Researcher: The target is a polyketide cyclase from Phenylobacterium.

Target sequence: MVILDAERDVRTPVGAVWRALVDYPRYPKWTGAAILQQDPDRPGELVYRIRVRTPGRTERAWSFPGRETTREPLRAIGWRFGMGFVYGLDIGFETSARGGVTHVRHFVRITGLVAVLRPALLRRIFGPVVETMLSDLEAEARRRQRRGA

Starting minibinder: GKVVLLVFRTKDKIPEDDFEVTVDVNGKEFEIQAYSEKDKKGDSILALAFDVDDPKERKRLAEKVIKLVKAGNFAPSIPAKDFELLSRKETD

Here is the predicted structure of the unmutated complex.
């Protein structure tokens, strides 16, 4: 199992952070770290896409089908992507209100044969995605707070 | 943590929004973070969160907030009163 996570205190109320997390159509507008796409023909089905860059190589796009698995308003949202024993991705955000500040944890948990065989590669790929997504979320949450004021 | 999360459901229609509500308990004001959405059945979900260090104040606030929500007196923007409490949780 490979776990990538990061935490950040976002100086934005939890409602604005949470609204950003559940607004799937807007994900492409606020983050380029990963693309979360709904299937228009099959509600509840999602695709998680990342761009994989290695030094000296052409950028690759990896796509993972899945679905939302966790939704606890103002606390946790999560998704499961992947296929059986070869690979599995549990991806999520956890939020905790602390006055007008929100503590956010973002994680990617990777299971299956790929996590046994290639743990260092997965850390190199998903580590930056986790960090960048959290920074982008902070910016989007602040944008929503300003519009709601 | 010392965060309380309250989740309610109603068949009444309420706006999907996020906002803050001030609640007074024994002369002290507390800020409640509020969020509303629709569930898969079309019912409205109201989620409330607050951070209060003192356990006795936290309990009093939670109980007052539940009463205000059920009486339809929580917020002017929430014109509903048939809320069912689905969940009451505290974080560590």
């Amino acid at each position: 199992m490979v776990i990538l996570d990061a935490e950040r205190d976002v100086r934005t109320p939890v409602g604005a952070v949470w609204r950003a997390l559940v607004d799937y159509p807007r994900y492409p507008k606020w983050t380029g770290a990963a693309i979360l796409q709904q299937d228009p023909d099959r509600p509840g089905e999602l695709v998680y896409r990342i761009r994989v860059r290695t030094p000296g190589r052409t950028e690759r796009a990896w796509s993972f089908p899945g679905r939302e698995t966790t939704r606890e308003p103002l606390r946790a949202i999560g998704w499961r992507f992947g296929m059986g024993f070869v690979y599995g991705l549990d991806i999520g955000f956890e939020t905790s209100a602390r006055g007008g500040v929100t503590h956010v944890r973002h994680f990617v948990r990777i299971t299956g044969l790929v996590a046994v065989l290639r743990p260092a590669l997965l850390r190199r790929i998903f580590g930056p995605v986790v960090e960048t997504m959290l920074s982008d979320l902070e910016a989007e949450a602040r944008r929503r707070q300003r519009r709601g004021a | 943590g010392k965060v309380v999360l309250l989740v309610f459901r109603t068949k009444d229609k309420i706006p999907e929004d996020d906002f803050e509500v001030t609640v007074d308990v024994n002369g002290k004001e507390f800020e409640i973070q509020a969020y509303s959405e629709k569930d898969k059945k079309g019912d409205s979900i109201l989620a409330l969160a607050f951070d209060v260090d003192d356990p006795k104040e936290r309990k009093r606030l939670a109980e007052k907030v539940i009463k205000l929500v059920k009486a339809g007196n929580f917020a002017p923007s929430i014109p509903a009163k048939d809320f069912e409490l689905l969940s009451r949780k505290e974080t560590d």

Modeller: Every structure and change in binding described here is predicted, not measured.

Researcher: The first mutant swaps S to W at position 36, in the binder's third strand, where the serine's backbone hydrogen-bonds to target R19. Does that hurt or help predicted binding?

Modeller: It hurts greatly, so the starting design stays. No reliable bound arrangement emerges. The bulky tryptophan may disturb how this strand meets the target.

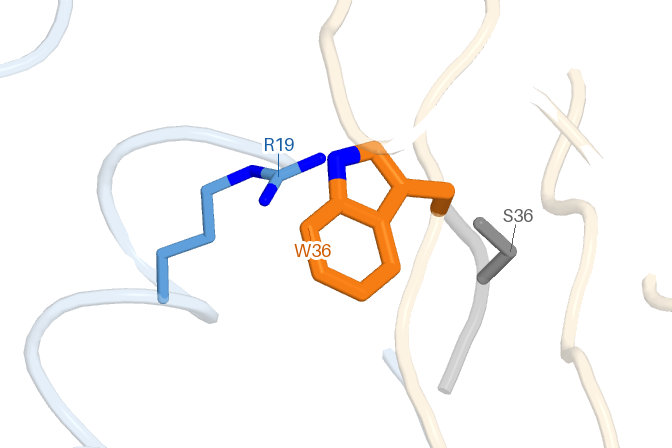
S to W at position 36 beside target R19, with the old side chain gray, the new one orange and target residues blue. Here and below, any dashes link polar atoms that lie close in one sampled model; only those that persist from model to model count as bonds in the text.

Researcher: Binder D51, in the fourth strand, rests against target R98. How would you classify D to H at position 51?

Modeller: As affinity-enhancing in the prediction, and it becomes the best design so far. Histidine also lies against R98, and its ring may offer the arginine a broader surface.

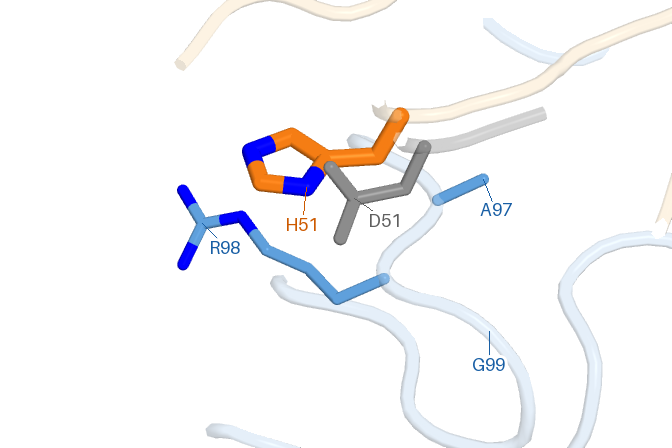
D to H at position 51, with target A97, R98 and G99.

Researcher: With H to Y at position 51, replacing that ring against target R98, would the binder hold on more firmly?

Modeller: No, it is expected to hold about as firmly, so histidine stays. Tyrosine makes the same contact, suggesting that either ring serves.

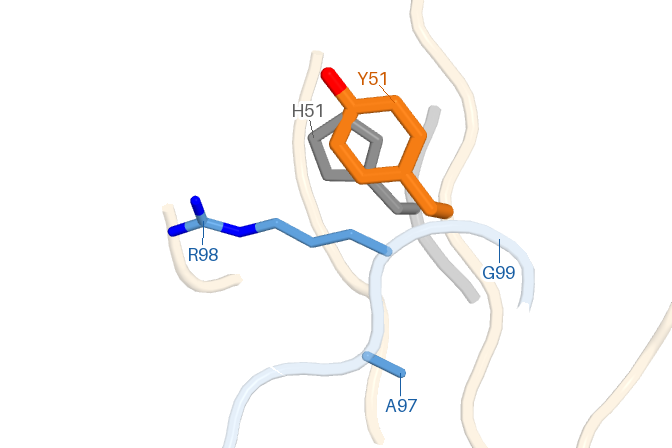
H to Y at position 51, with target A97, R98 and G99.

Researcher: Binder D18, in the second strand, touches target G15 and forms a salt bridge with target R19. Does D to E at position 18 reduce affinity?

Modeller: Yes, predicted affinity falls, and aspartate stays. Glutamate keeps both contacts, so they don't explain the drop. Its extra length may simply fit less comfortably.

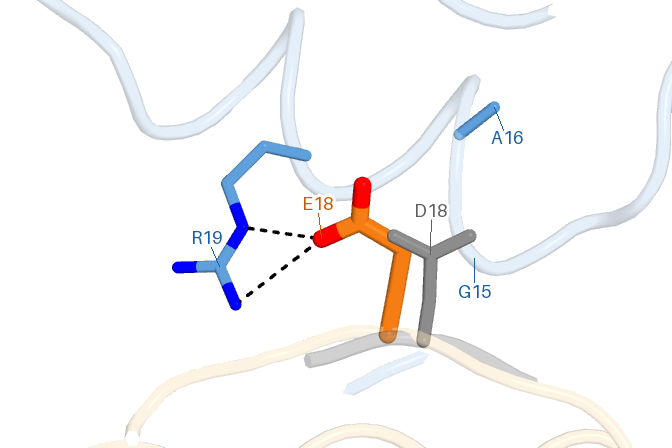
D to E at position 18, with target G15, A16 and R19.

Researcher: Binder E31, in the third strand, has no consistent target contact. Does E to K at position 31 compromise binding relative to the best design so far?

Modeller: No, it's a predicted improvement and is carried forward. Lysine finds no steady partner either. The charge reversal might act at longer range or within the binder, but the contacts give no answer.

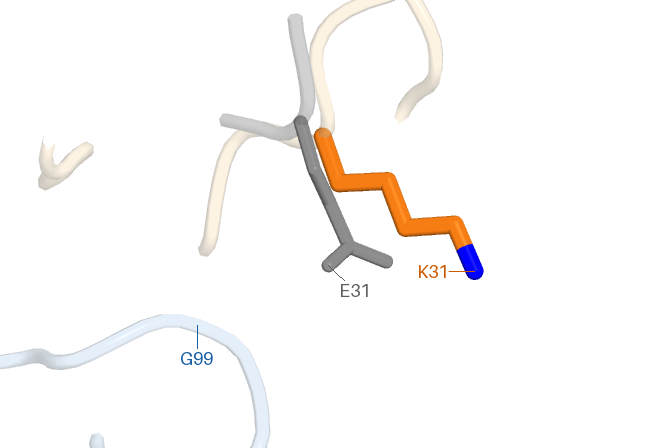
E to K at position 31, with target G99.

Researcher: The next mutant combines E to V at position 20, E to D at position 29, Q to E at position 33 and P to K at position 79. Of these, only Q33, in the third strand, steadily touches the target, at V14. Does the set hurt or help?

Modeller: It helps predicted binding, and all four swaps join the best design so far. Binder V20, in the second strand, now sits against target P13. Binder E33 touches target P13 and V14 and hydrogen-bonds to the backbone of target V14 and G100, while binder D18 gains contact with target A16. Valine suits proline's nonpolar ring, and a carboxylate can accept bonds from backbone amides. Both plausibly contribute, but no swap can be credited alone.

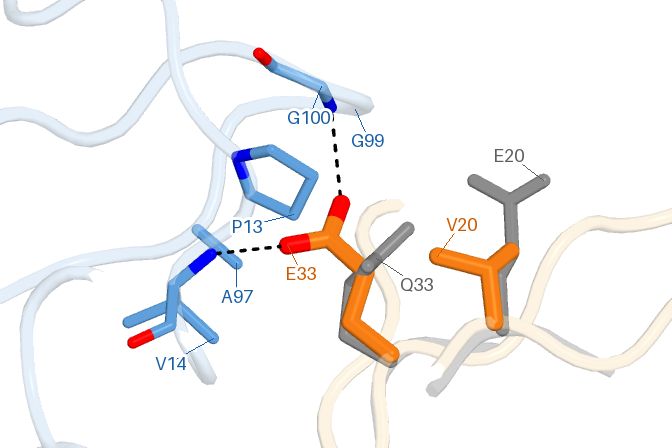
Q to E at position 33 and E to V at position 20, with target P13, V14 and G100.

Researcher: Binder L48, in the fourth strand, only grazes target L74. Is L to F at position 48 affinity-enhancing, affinity-reducing or neutral?

Modeller: Strongly affinity-reducing, as modelled, so leucine stays. Phenylalanine still only grazes L74. Binder A49 gains contact with that residue, but binder D18 and V20 lose target A16 and P13, respectively. The larger ring may shift how the sheet sits.

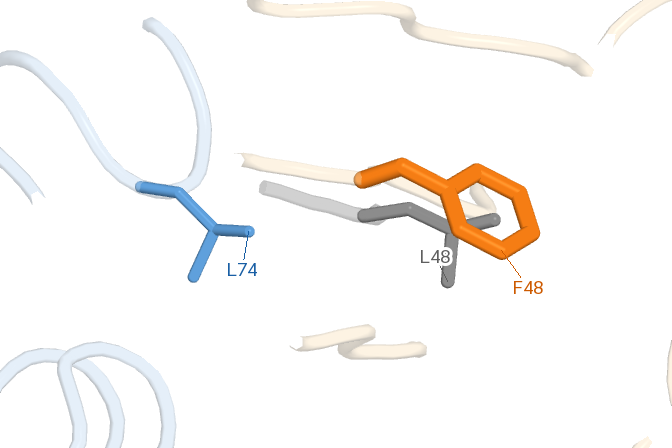
L to F at position 48, with target L74.

Researcher: Binder E33 touches target P13 and V14 and bonds to the target backbone at V14 and G100. Would E to Y at position 33 give a firmer hold?

Modeller: No, the predicted hold is far weaker, and glutamate stays. Tyrosine touches target P13, G99 and G100 and bonds to both glycine backbones, but gives up V14, and binder V20 loses P13. New hydrogen bonds apparently cannot make up for the disrupted fit there.

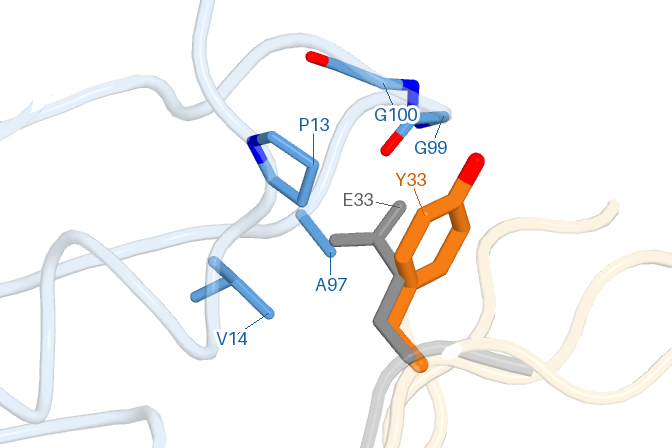
E to Y at position 33, with target P13, V14, G99 and G100.

Researcher: Take E to A at position 16, D to S at position 18, E to P at position 33 and D to T at position 92. Binder loop residue E16 skims target R19, which binder D18 pairs with. Binder E33 bonds to target V14 and G100, and binder D92 makes backbone hydrogen bonds with target S96 and R98. Does this reduce affinity?

Modeller: Yes, sharply in the prediction, and none is kept. The binder has no dependable placement. Losing the acid at 18 or putting proline in a strand could be responsible, though the swaps aren't separated.

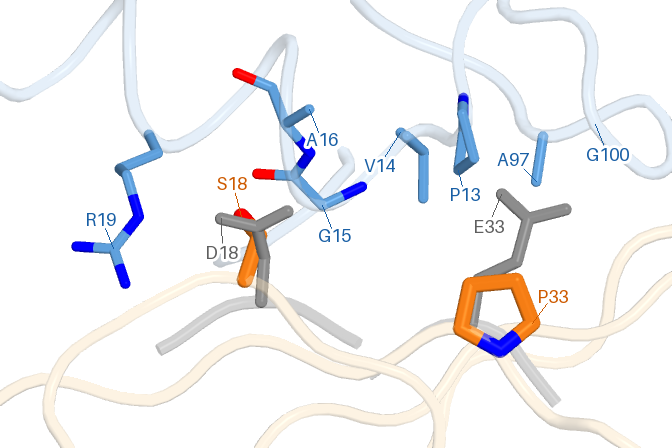
E to P at position 33 and D to S at position 18, overlaid on the earlier design's pose, with target P13, V14, R19 and G100.

Researcher: Binder V20 rests on target P13. Does V to M at position 20 compromise binding?

Modeller: Yes, it compromises predicted binding, so valine stays. Methionine hardly meets P13, and binder D92 loses its backbone bond with target R98. A short, branched side chain probably fits the proline better than a long, flexible one.

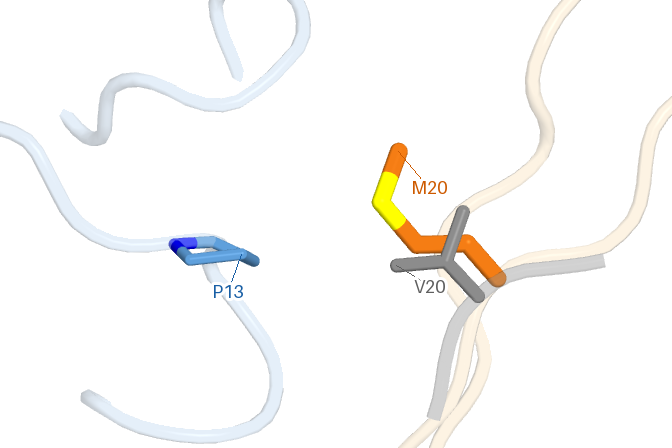
V to M at position 20, with target P13.

Researcher: Now consider D to E at position 29, K to E at position 67, A to S at position 71 and T to S at position 91. Binder T91, in the fifth strand, brushes target R75. The others, in the third strand and the helix, make no lasting target contact. Do they hurt or help?

Modeller: Neither, by prediction, and the best design so far stands. Binder S91 still brushes R75 and the others remain without partners, although binder D92 loses its bond with target R98. These positions seem peripheral.

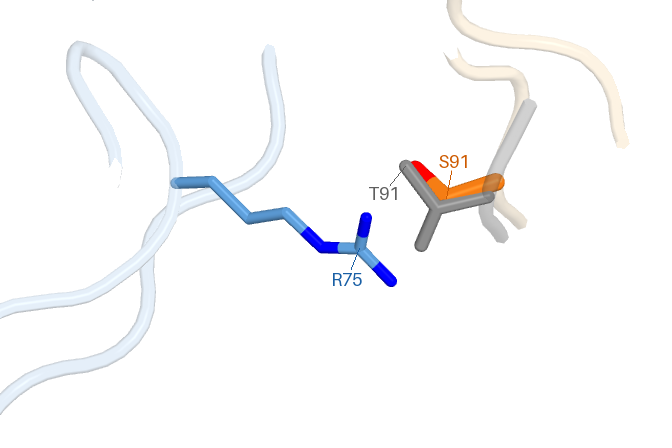
T to S at position 91, with target R75.

Researcher: Another mutant has D to M at position 18, E to G at position 33, A to I at position 34 and L to P at position 48. Binder D18 pairs with target R19, binder E33 bonds to the target backbone, and binder A34 and L48 lightly touch target G15 and L74, respectively. How does it classify?

Modeller: As strongly affinity-reducing in the prediction, so it is dropped. No trustworthy complex emerges. Two interface acids disappear, and glycine and proline both tend to destabilize strands, so the fold may suffer too.

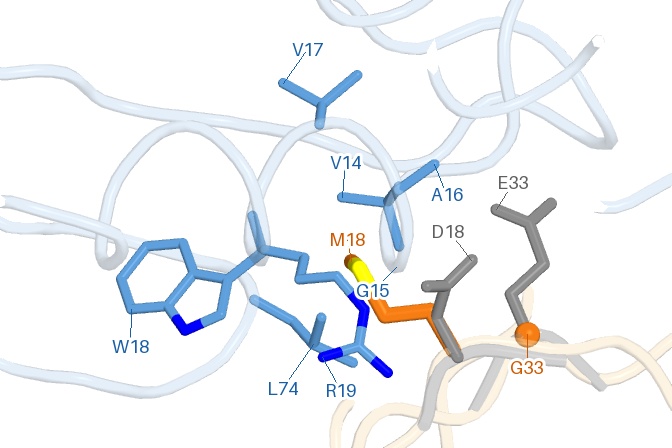
D to M at position 18 and E to G at position 33, overlaid on the earlier design's pose, with target V14, G15, A16 and R19.

Researcher: Suppose we combine L to Y at position 5, D to E at position 18, E to D at position 37 and L to R at position 48. Binder L5, in the first strand, lies against target L74 and R75. Binder D18 and E37 form salt bridges with target R19 and R71, respectively, and binder L48 skims target L74. Would the hold be firmer?

Modeller: No, it is expected to be much less firm, and none is kept. Binder Y5 adds a bond to target T95's backbone, among other new contacts. But binder D37 leaves R71 to share R19 with binder E18, and binder V20 loses target P13. The swap at 18 is already unfavorable alone, and the lost R71 bridge may add to the cost.

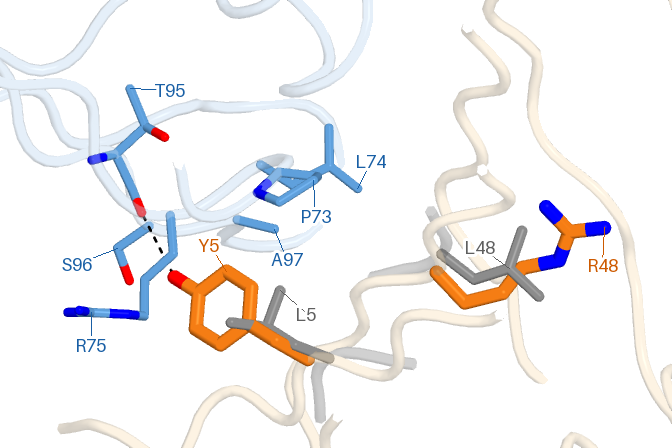
L to Y at position 5 and L to R at position 48, with target L74, R75 and T95.

Researcher: Binder D82 lies in a loop without a steady target partner. Does D to N at position 82 reduce affinity?

Modeller: No, computed affinity is about unchanged, and aspartate stays. Asparagine is also away from the target, which probably explains why. Binder D18 gains a bond to target A16's backbone, with no evident benefit.

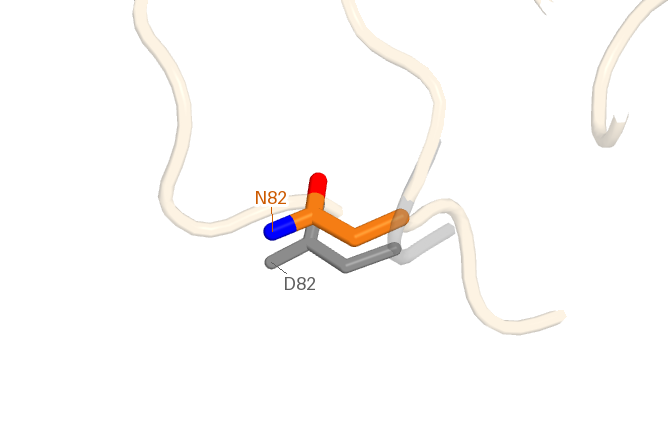
D to N at position 82, with no target residue near enough to draw.

Researcher: Binder L5 contacts target L74 and R75. Does L to V at position 5 compromise binding?

Modeller: No, it roughly matches the best design so far in predicted binding, and leucine stays. Valine touches only R75, which binder K89 now also meets, while binder D92 loses its bonds with target S96 and R98. The lost contacts appear dispensable.

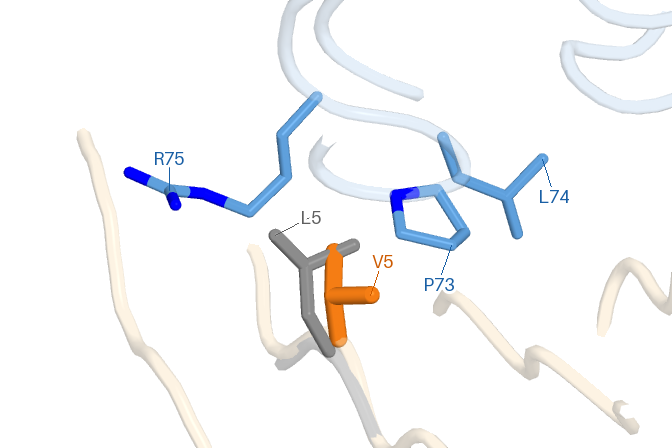
L to V at position 5, with target P73, L74 and R75.

Researcher: What about L to V at position 5 with Y to E at position 35, E to R at position 37 and A to V at position 47? Binder L5 and A47 touch target L74, binder Y35 nestles against target W18, R19 and L74, and binder E37 pairs with target R71. Does that hurt or help?

Modeller: It hurts predicted binding badly and is discarded. No convincing bound position is found. Since the swap at 5 is tolerated alone, suspicion falls on the others, perhaps the lost aromatic ring or the positive charge facing R71.

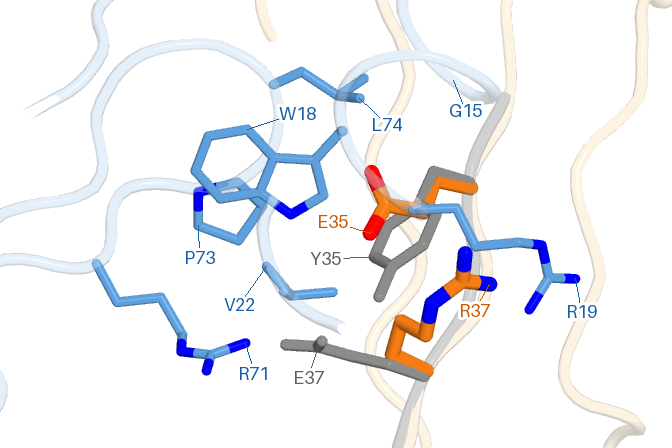
Y to E at position 35 and E to R at position 37, overlaid on the earlier design's pose, with target W18, R19, R71 and L74.

Researcher: Which design is best overall?

Modeller: The one carrying V20, D29, K31, E33, H51 and K79. Its interface is confidently modelled, and it is predicted to bind far better than the start.

Final sequence: GKVVLLVFRTKDKIPEDDFVVTVDVNGKDFKIEAYSEKDKKGDSILALAFHVDDPKERKRLAEKVIKLVKAGNFAPSIKAKDFELLSRKETD

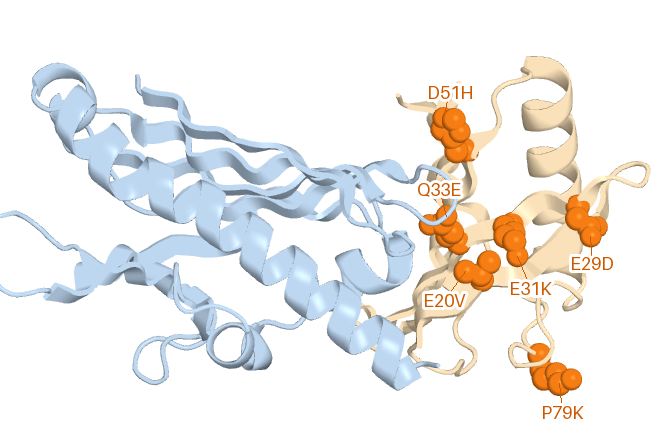
The whole final complex, with the target pale blue, the binder pale orange and side chains that differ from the start as orange spheres.

Researcher: What does this target want from a binder?

Modeller: The predictions favor a sheet that offers acids to the target's arginines and backbone, alongside well-fitted nonpolar contacts. That means aspartate at binder position 18 for target R19, compact valine at 20 for target P13, glutamate at 33 for the backbone of target V14 and G100, and histidine or tyrosine at 51 for target R98. Lysine is favored over glutamate at 31, despite having no steady contact.

Binder Y35 against target W18, R19 and L74, and binder E37 opposite target R71, look worth keeping, though neither is changed alone. Binder K89 also pairs with target E72, but its importance is untested. Position 5 accepts leucine or valine.

The predictions disfavor tryptophan at 36, phenylalanine at 48, tyrosine at 33, the longer glutamate at 18 or methionine at 20, and combinations that strip away interface acids or put proline into the strands.